The target is a protein from the malvids, a group of flowering plants, annotated as containing the N-terminal domain of the 26S proteasome regulatory subunit Rpn6. The sequence used may be only one domain of it.

Target: MSSSYLPATTDSIAQALEASNRSDSISILYRVLDDPSSSPDALRIKEQAITNLSDYLREENRAQDLCNLLTVETLLFTDSQGKNCQNCQGNY

The binder is an antibody Fv, numbered sequentially along its heavy and light chains.

Starting design: VH: EVQLVESGGGLVQPGGSLRLSCAASEFTIRKYSMSWVRQAPGKGLEWVSVIELGGNTYYADSVKGRFTISRDNSKNTLYLQMNSLRAEDTGVYYCARFLVIMFNYWGQGTLVTVSS VL: DIQMTQSPSSLSASVGDRVTITCQASQDIKRSLNWYQQKPGKAPKLLIFDADVLHTGVPSRFSASGSGTDFTFTISSLQPEDIATYYCHQNYDLPWTFGQGTRLEIK

Structure prediction before any mutation:
């Protein structure tokens, strides 16, 4: 009954990247993505999770799932960093 | 923990209408795609509708034109407006949260019975 | 529309048995397949997603494999609490579709 998410921290993303097999890595990445936190530190970790998830979806030619994942990224950064995204790399 | 609580089911005559609600807690409904999935008595699961993160909506052919999915982000609530109900719409209606590729949380369901 | 066909429709097994359920898609769905458990009178619960990835908190006796059109779900040692109906679900394309379900009973 516990939460399905894992706090989006440097330790959590390291755990995903160091996992011994694909399934464990993917499980951790989605748990990180499900973290409700919108803090700047959490958002940086979630962006790393999205990058890793998008790589495997791209390798598997899962265009619709990739589109869904990137929509999540857009909404996360628009909601929490709309003004700061303009300042950081507002060309997009 | 994450909770989804459906309500609004009941007995209705063919041709009638019902509005189902799904109140979400412990997460913000706007940050997920949300879906309705139904189950006729003794039968399997059937996807009904989804409202995506960006607001686009999609429907199973069996309900297209009769059902409307919507959400009210200020009330953290998902809705299903069901019009022109038919006997084959009878079943338990589940609200489900979709995280990119899977339904990771489901509500307890609300029963809709369409009969004379 | 993508049709999902589960086998068997129902199954009886003893505690400790290895149980296997299969799901076949009518077209290539890559790894876009999930498995849900539904106990009597309860809502479905996610067990496995992305063909073979265990959802958090799911016991390791559950596993799955497959890609393309043929998918397999396995319980390595059946427990009494595993009495349920199991559904596969494709999320490759709309409309999303489920298999017809496999009802699992304990002998």
């Amino acid at each position: 009954m516990s939460s399905s998410y894992l706090p989006a921290t440097t330790d959590s993303i390291a755990q995903a990247l160091e996992a011994s097999n694909r399934s464990d890595s993917i499980s951790i990445l989605y748990r990180v993505l499900d973290d409700p936190s919108s803090s700047p530190d959490a958002l940086r970790i979630k962006e790393q999770a999205i990058t890793n998830l998008s790589d495997y979806l791209r390798e598997e030619n899962r265009a619709q799932d990739l589109c869904n994942l990137l929509t999540v990224e857009t909404l996360l950064f628009t909601d929490s960093q709309g003004k700061n995204c303009q300042n950081c790399q507002g060309n997009y | 923990e994450v909770q989804l609580v459906e309500s609004g089911g009941g007995l209705v005559q063919p041709g009638g209408s019902l509005r189902l609600s799904c109140a979400a807690s412990e997460f913000t409904i706007r940050k997920y795609s949300m879906s309705w999935v139904r189950q006729a008595p003794g039968k399997g699961l059937e996807w009904v509708s989804v409202i995506e993160l960006g607001g686009n909506t999609y429907y199973a052919d069996s309900v297209k034109g009769r059902f409307t999915i919507s959400r009210d982000n200020s009330k953290n609530t998902l809705y299903l407006q069901m019009n022109s109900l038919r006997a084959e719409d009878t079943g338990v209606y589940y609200c489900a949260r979709f995280l990119v590729i899977m339904f990771n949380y489901w509500g307890q369901g609300t029963l809709v019975t369409v009969s004379s | 529309d993508i049709q999902m066909t589960q086998s068997p429709s129902s199954l009886s097994a003893s505690v400790g048995d290895r149980v296997t359920i299969t799901c076949q898609a009518s077209q290539d769905i890559k790894r876009s397949l999930n498995w849900y458990q539904q106990k009597p009178g309860k809502a479905p619960k996610l067990l496995i997603f992305d063909a073979d990835v265990l959802h958090t908190g799911v016991p390791s006796r559950f596993s799955a494999s497959g890609s393309g059109t043929d998918f397999t779900f396995t319980i390595s040692s059946l427990q009494p609490e595993d009495i349920a109906t199991y559904y596969c679900h494709q999320n490759y394309d709309l409309p999303w579709t489920f298999g017809q379900g496999t009802r699992l009973e304990i002998k």

The site is largely helical. Heavy CDR-H3 lies against target Y30, D34, D65, N68 and L69, CDR-H2 covers target T71, V72 and L75, and the light chain faces the charged target residues R22, E60 and R62. Every structure and binding outcome here comes from prediction, and none has been measured.

Trial 1 pairs heavy N104->V with light F49->I, producing far weaker predicted binding. In the starting design, the CDR-H3 asparagine hydrogen-bonds to target D34 and the framework phenylalanine rests against target Y30. The swaps remove a polar group and an aromatic ring, and the variant cannot be placed reliably. Either loss could be responsible.

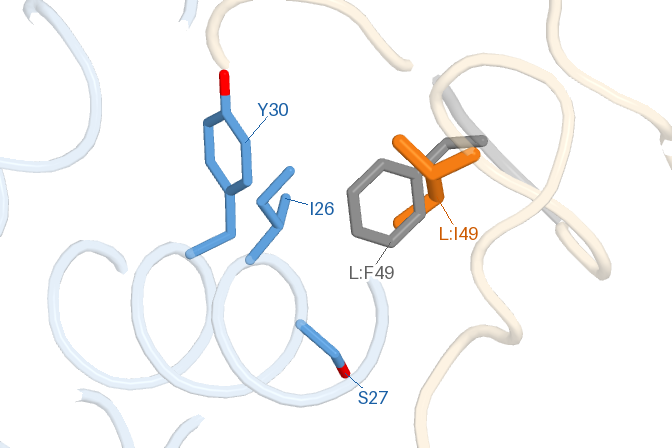
Light F49->I, laid onto the earlier pose near target I26, S27 and Y30, with the old side chain gray, the new one orange and target residues blue. These views use one predicted model apiece and draw its polar contacts as dashes; some don't hold up in repeat predictions, and the text doesn't count them.

In trial 2, with heavy G54->L in place, the binder is predicted to outbind the starting design. This CDR-H2 glycine has no lasting contact, whereas leucine reaches target T71 and N84. It probably extends the nonpolar patch formed by neighboring heavy L53. The variant becomes the current lead.

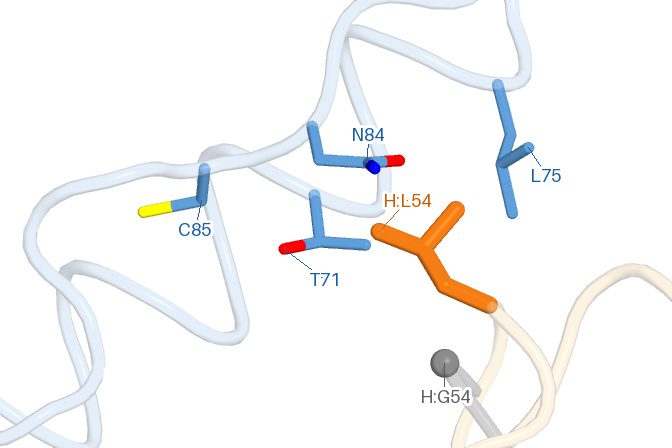
Heavy G54->L near target T71, L75, N84 and C85.

Trial 3 combines heavy Y32->S and light Y92->I, and the predicted effect on binding is negative. Serine in CDR-H1 loses the tyrosine's hydrogen bond to target D34, presumably for lack of reach. In CDR-L3, isoleucine gives up only a faint contact with target Q64. Heavy Y105 picks up D34, but heavy K31 loses its bond to target S38. The heavy swap is the likelier cause, though it is not isolated.

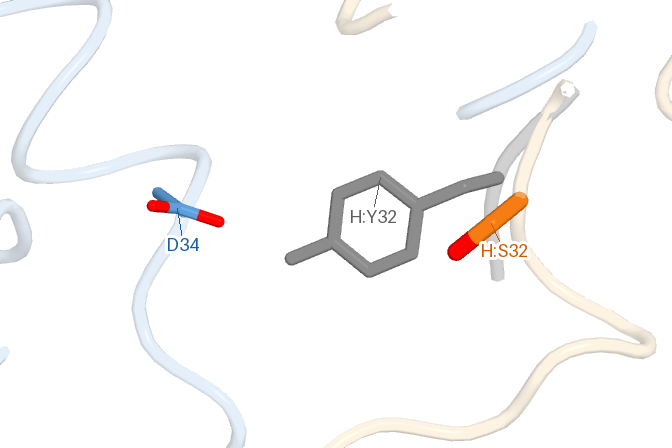
Heavy Y32->S beside target D34.

Trial 4 tests heavy E26->D with heavy I101->A, which badly hurt predicted binding. E26 in CDR-H1 has no regular partner, while I101 in CDR-H3 lies against target Y30 and D65. No trustworthy complex emerges. Shrinking the isoleucine could leave a hollow beside Y30, although the paired swap prevents a firm assignment.

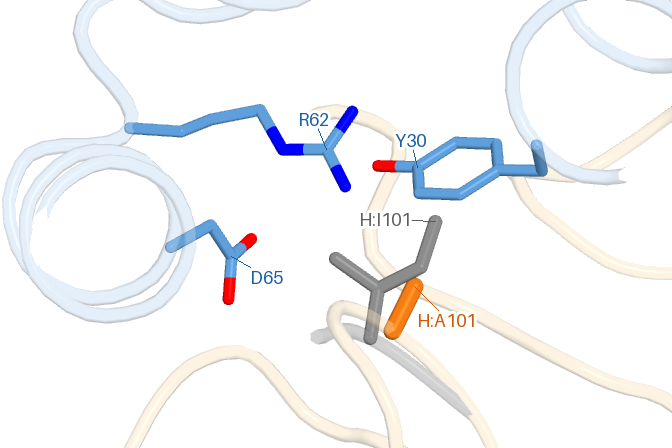
Heavy I101->A, laid onto the earlier pose near target Y30, R62 and D65.

Trial 5 brings heavy K31->R and heavy L99->F, which are predicted to stabilize binding. Phenylalanine in CDR-H3 keeps leucine's contacts with target Y30 and D34 and adds target L33. Arginine in CDR-H1 trades a hydrogen bond to target S38 for a position near the like-charged target K46, and heavy N104 lets go of D34. The ring's broader packing plausibly outweighs these costs. Both swaps join the current lead.

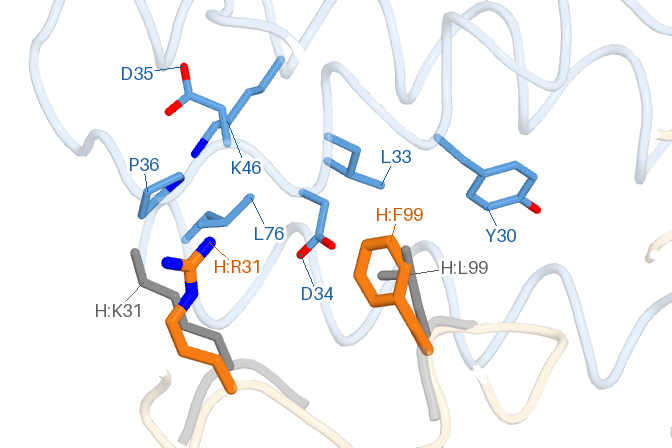
Heavy L99->F and K31->R near target Y30, L33, D34 and K46.

In trial 6, the variant with heavy V100->Y and light D52->E is a far worse predicted binder than the current lead. The CDR-H3 valine nestles among target Y30, N68 and L69, with a backbone hydrogen bond to N68. The CDR-L2 aspartate forms a salt bridge with target R22. The new arrangement is uncertain, but since glutamate keeps the charge, crowding by tyrosine is the more natural suspect.

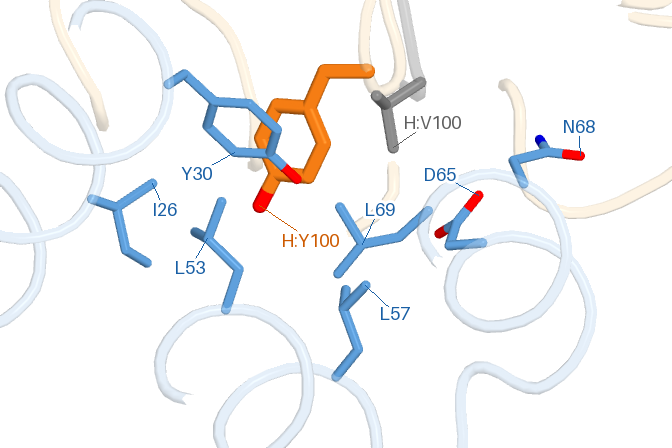
Heavy V100->Y, laid onto the earlier pose near target Y30, N68 and L69.

Trial 7, heavy L53->Y with light R31->I, yields much weaker modelled binding. The leucine covers target T71, V72 and L75, and the CDR-L1 arginine forms a salt bridge with target E60, despite lying near target R22. The variant finds no dependable position. A bulky ring may fit poorly, the lost charge pair may matter, or both.

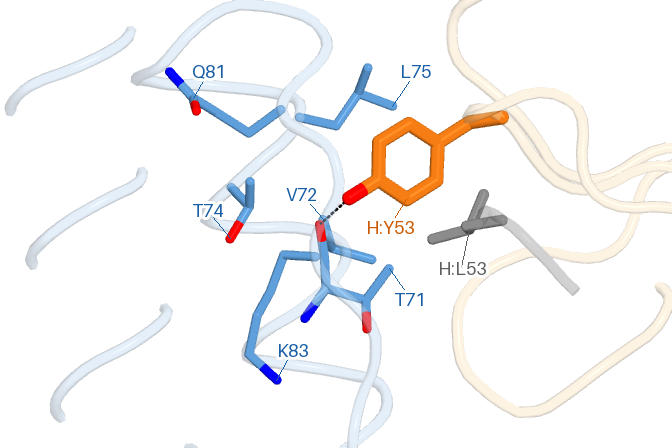
Heavy L53->Y near target T71, V72 and L75.

In trial 8, with light F49->H alone, the binder is predicted to fall far short of the current lead. The contact with target Y30 is at stake again, and no convincing complex forms. Histidine is aromatic but smaller and more polar. Together with trial 1, this suggests that the position needs a full-sized hydrophobic ring.

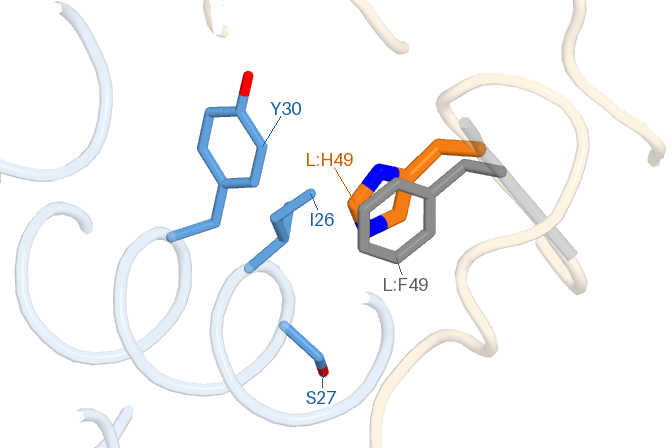
Light F49->H near target I26, S27 and Y30.

Trial 9 makes heavy R30->V, and the predicted effect is about neutral. This CDR-H1 arginine only grazes target L75, and valine makes no consistent contact, so there seems little to lose. The current lead keeps arginine.

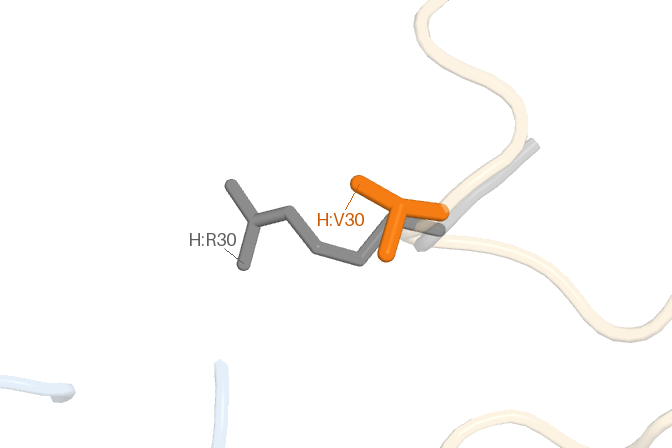
Heavy R30->V, with no target residue close enough to draw.

Trial 10 tests heavy Y32->F with heavy L53->P, which neither help nor hurt predicted binding appreciably. Phenylalanine lacks the hydroxyl that bonds to target D34, and proline keeps target T71 and L75 but loses V72. Meanwhile, heavy N104 regains D34 and heavy R31 forms a salt bridge with target D79, perhaps offsetting the losses. Neither swap is kept.

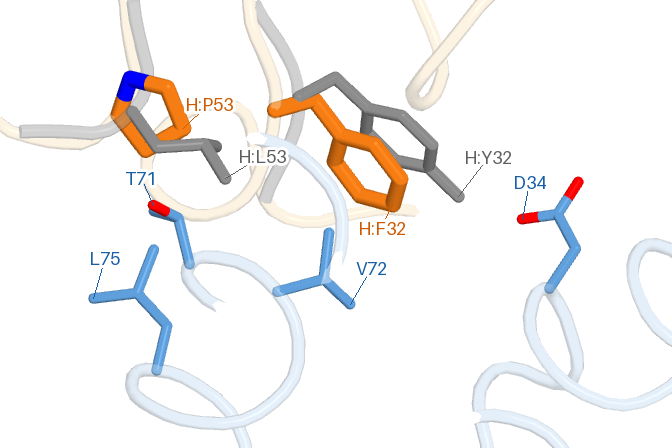
Heavy L53->P and Y32->F near target D34, T71, V72 and L75.

Trial 11 couples heavy S33->A with heavy F99->H, and the pair is predicted to destabilize binding severely. The CDR-H1 serine has no stable contact, whereas the phenylalanine spans target Y30, L33 and D34. The variant's placement is unreliable. A polar ring may suit this mostly nonpolar packing poorly, though an indirect effect of alanine remains possible.

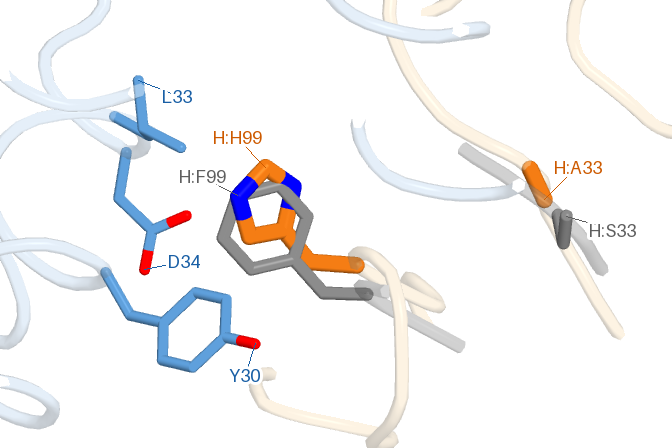
Heavy F99->H and S33->A near target Y30, L33 and D34.

In trial 12, the heavy R31->M variant is predicted to bind about as well as the current lead. Methionine removes the positive charge near target K46 and settles against target L75 and L76. That sounds favorable, and the contacts do not explain the lack of gain. Arginine stays.

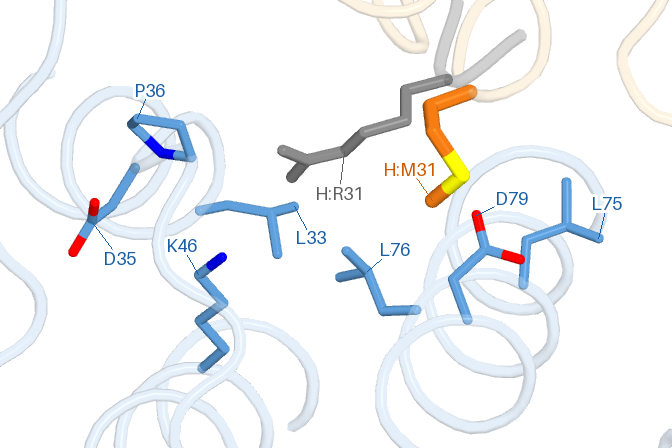
Heavy R31->M near target K46, L75 and L76.

Trial 13, heavy S33->G with heavy F103->L, produces tighter predicted binding. Neither position holds a contact with the target before or after. Elsewhere, heavy Y105 and light T56 lose contacts with target S4, and light N91 loses its hydrogen bond to target D65. The contacts therefore cannot explain the gain; smaller residues may let CDR-H1 and CDR-H3 settle differently. Both swaps enter the current lead.

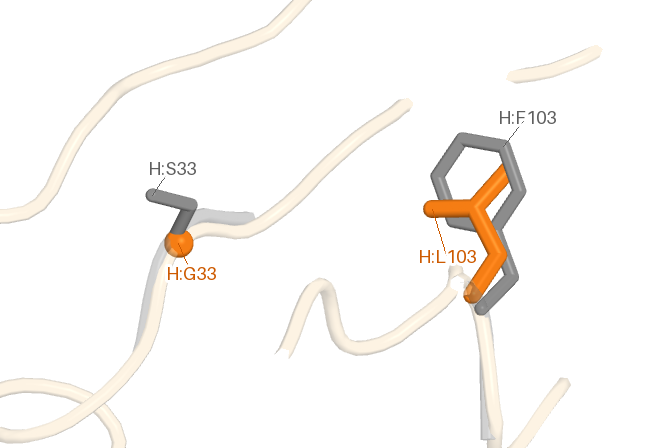
Heavy S33->G and F103->L, with no target residue close enough to draw.

In trial 14, with heavy F99->K in place, the binder is expected to do far worse than the current lead. The ring against target Y30, L33 and D34 is gone, and no credible pose replaces it. Lysine might seem a good partner for D34, but heavy R97 already pairs with that acid. The results with leucine, phenylalanine, histidine and lysine together suggest that hydrophobic packing matters most here.

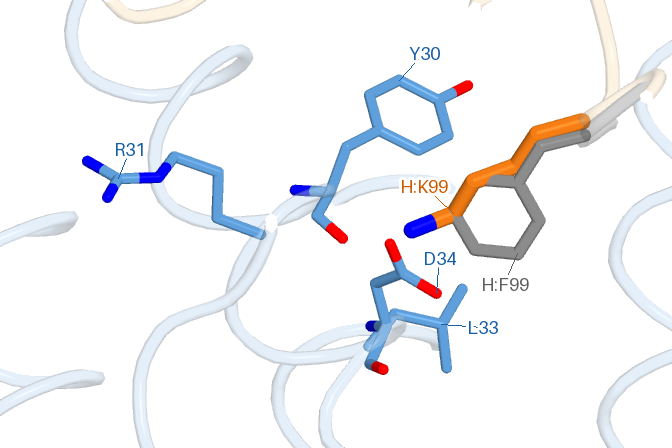
Heavy F99->K, laid onto the earlier pose near target Y30, R31, L33 and D34.

Trial 15 makes heavy Y32->W, and the predicted effect on binding is negative. Tyrosine both touches and hydrogen-bonds to target D34, whereas tryptophan leans on target V72 instead. Heavy V100 also loses its packing against target N68. With serine in a worse variant and phenylalanine in a neutral one, a ring of tyrosine's size seems to fit best.

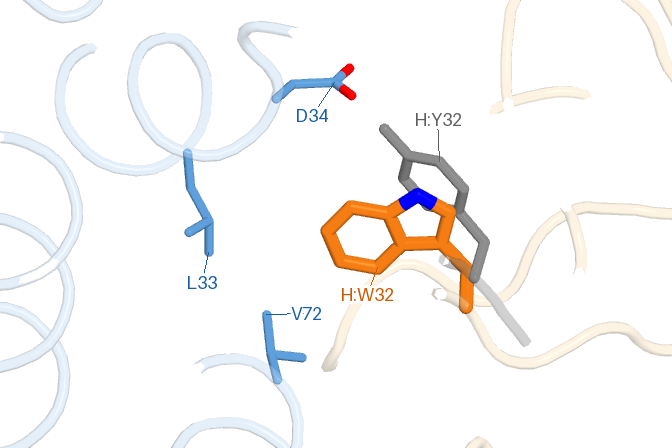
Heavy Y32->W near target L33, D34 and V72.

Trial 16 tests light N91->P with light Y92->L, which help predicted binding. In CDR-L3, proline only brushes target D65, as asparagine does, while leucine comes lightly against target R62 and D65, where tyrosine has no firm contact. Light K30 gains hydrogen bonds to the backbone of target E60 and N61, and light S32 loses its bond to D65. A small repositioning of the light loops may account for the gain. Both swaps are kept.

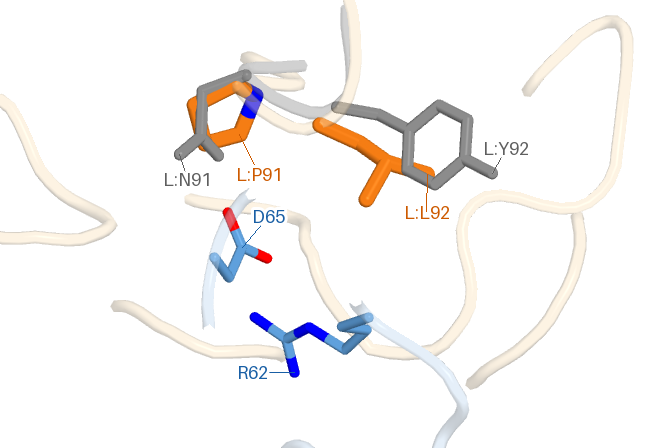
Light Y92->L and N91->P near target R62 and D65.

This variant is the best overall, with a confidently modelled interface and far better predicted binding than the start. It carries heavy K31->R, S33->G, G54->L, L99->F and F103->L, plus light N91->P and Y92->L.

Final design: VH: EVQLVESGGGLVQPGGSLRLSCAASEFTIRRYGMSWVRQAPGKGLEWVSVIELLGNTYYADSVKGRFTISRDNSKNTLYLQMNSLRAEDTGVYYCARFFVIMLNYWGQGTLVTVSS VL: DIQMTQSPSSLSASVGDRVTITCQASQDIKRSLNWYQQKPGKAPKLLIFDADVLHTGVPSRFSASGSGTDFTFTISSLQPEDIATYYCHQPLDLPWTFGQGTRLEIK

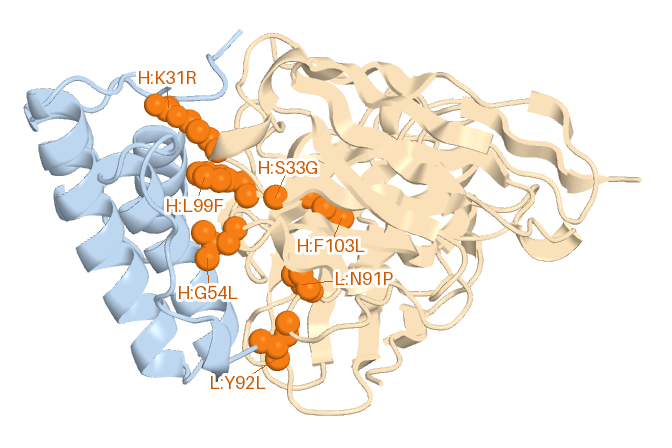
The whole final complex, with the target pale blue, the binder pale orange and side chains that differ from the start as orange spheres.

The predictions favor a hydrophobic cradle around target Y30: phenylalanine at light 49 and heavy 99, supported by heavy V100, I101 and M102. They favor heavy R97 and a tyrosine-sized ring at heavy 32 beside target D34, and aliphatic side chains at heavy 53 and 54 over the target patch around T71. The best design also retains light D50 and D52 opposite target R22, and light R31 opposite target E60, although these charges are never tested alone. Heavy 30 and 31 look tolerant, while heavy G33 with L103, and light P91 with L92, are favored as pairs.

The clearest things to avoid are histidine at light 49, lysine at heavy 99 and tryptophan at heavy 32. Paired swaps also argue, less firmly, against isoleucine at light 49, serine at heavy 32, histidine at heavy 99, tyrosine at heavy 53 or 100, alanine at heavy 101 and removing the charge at light 31.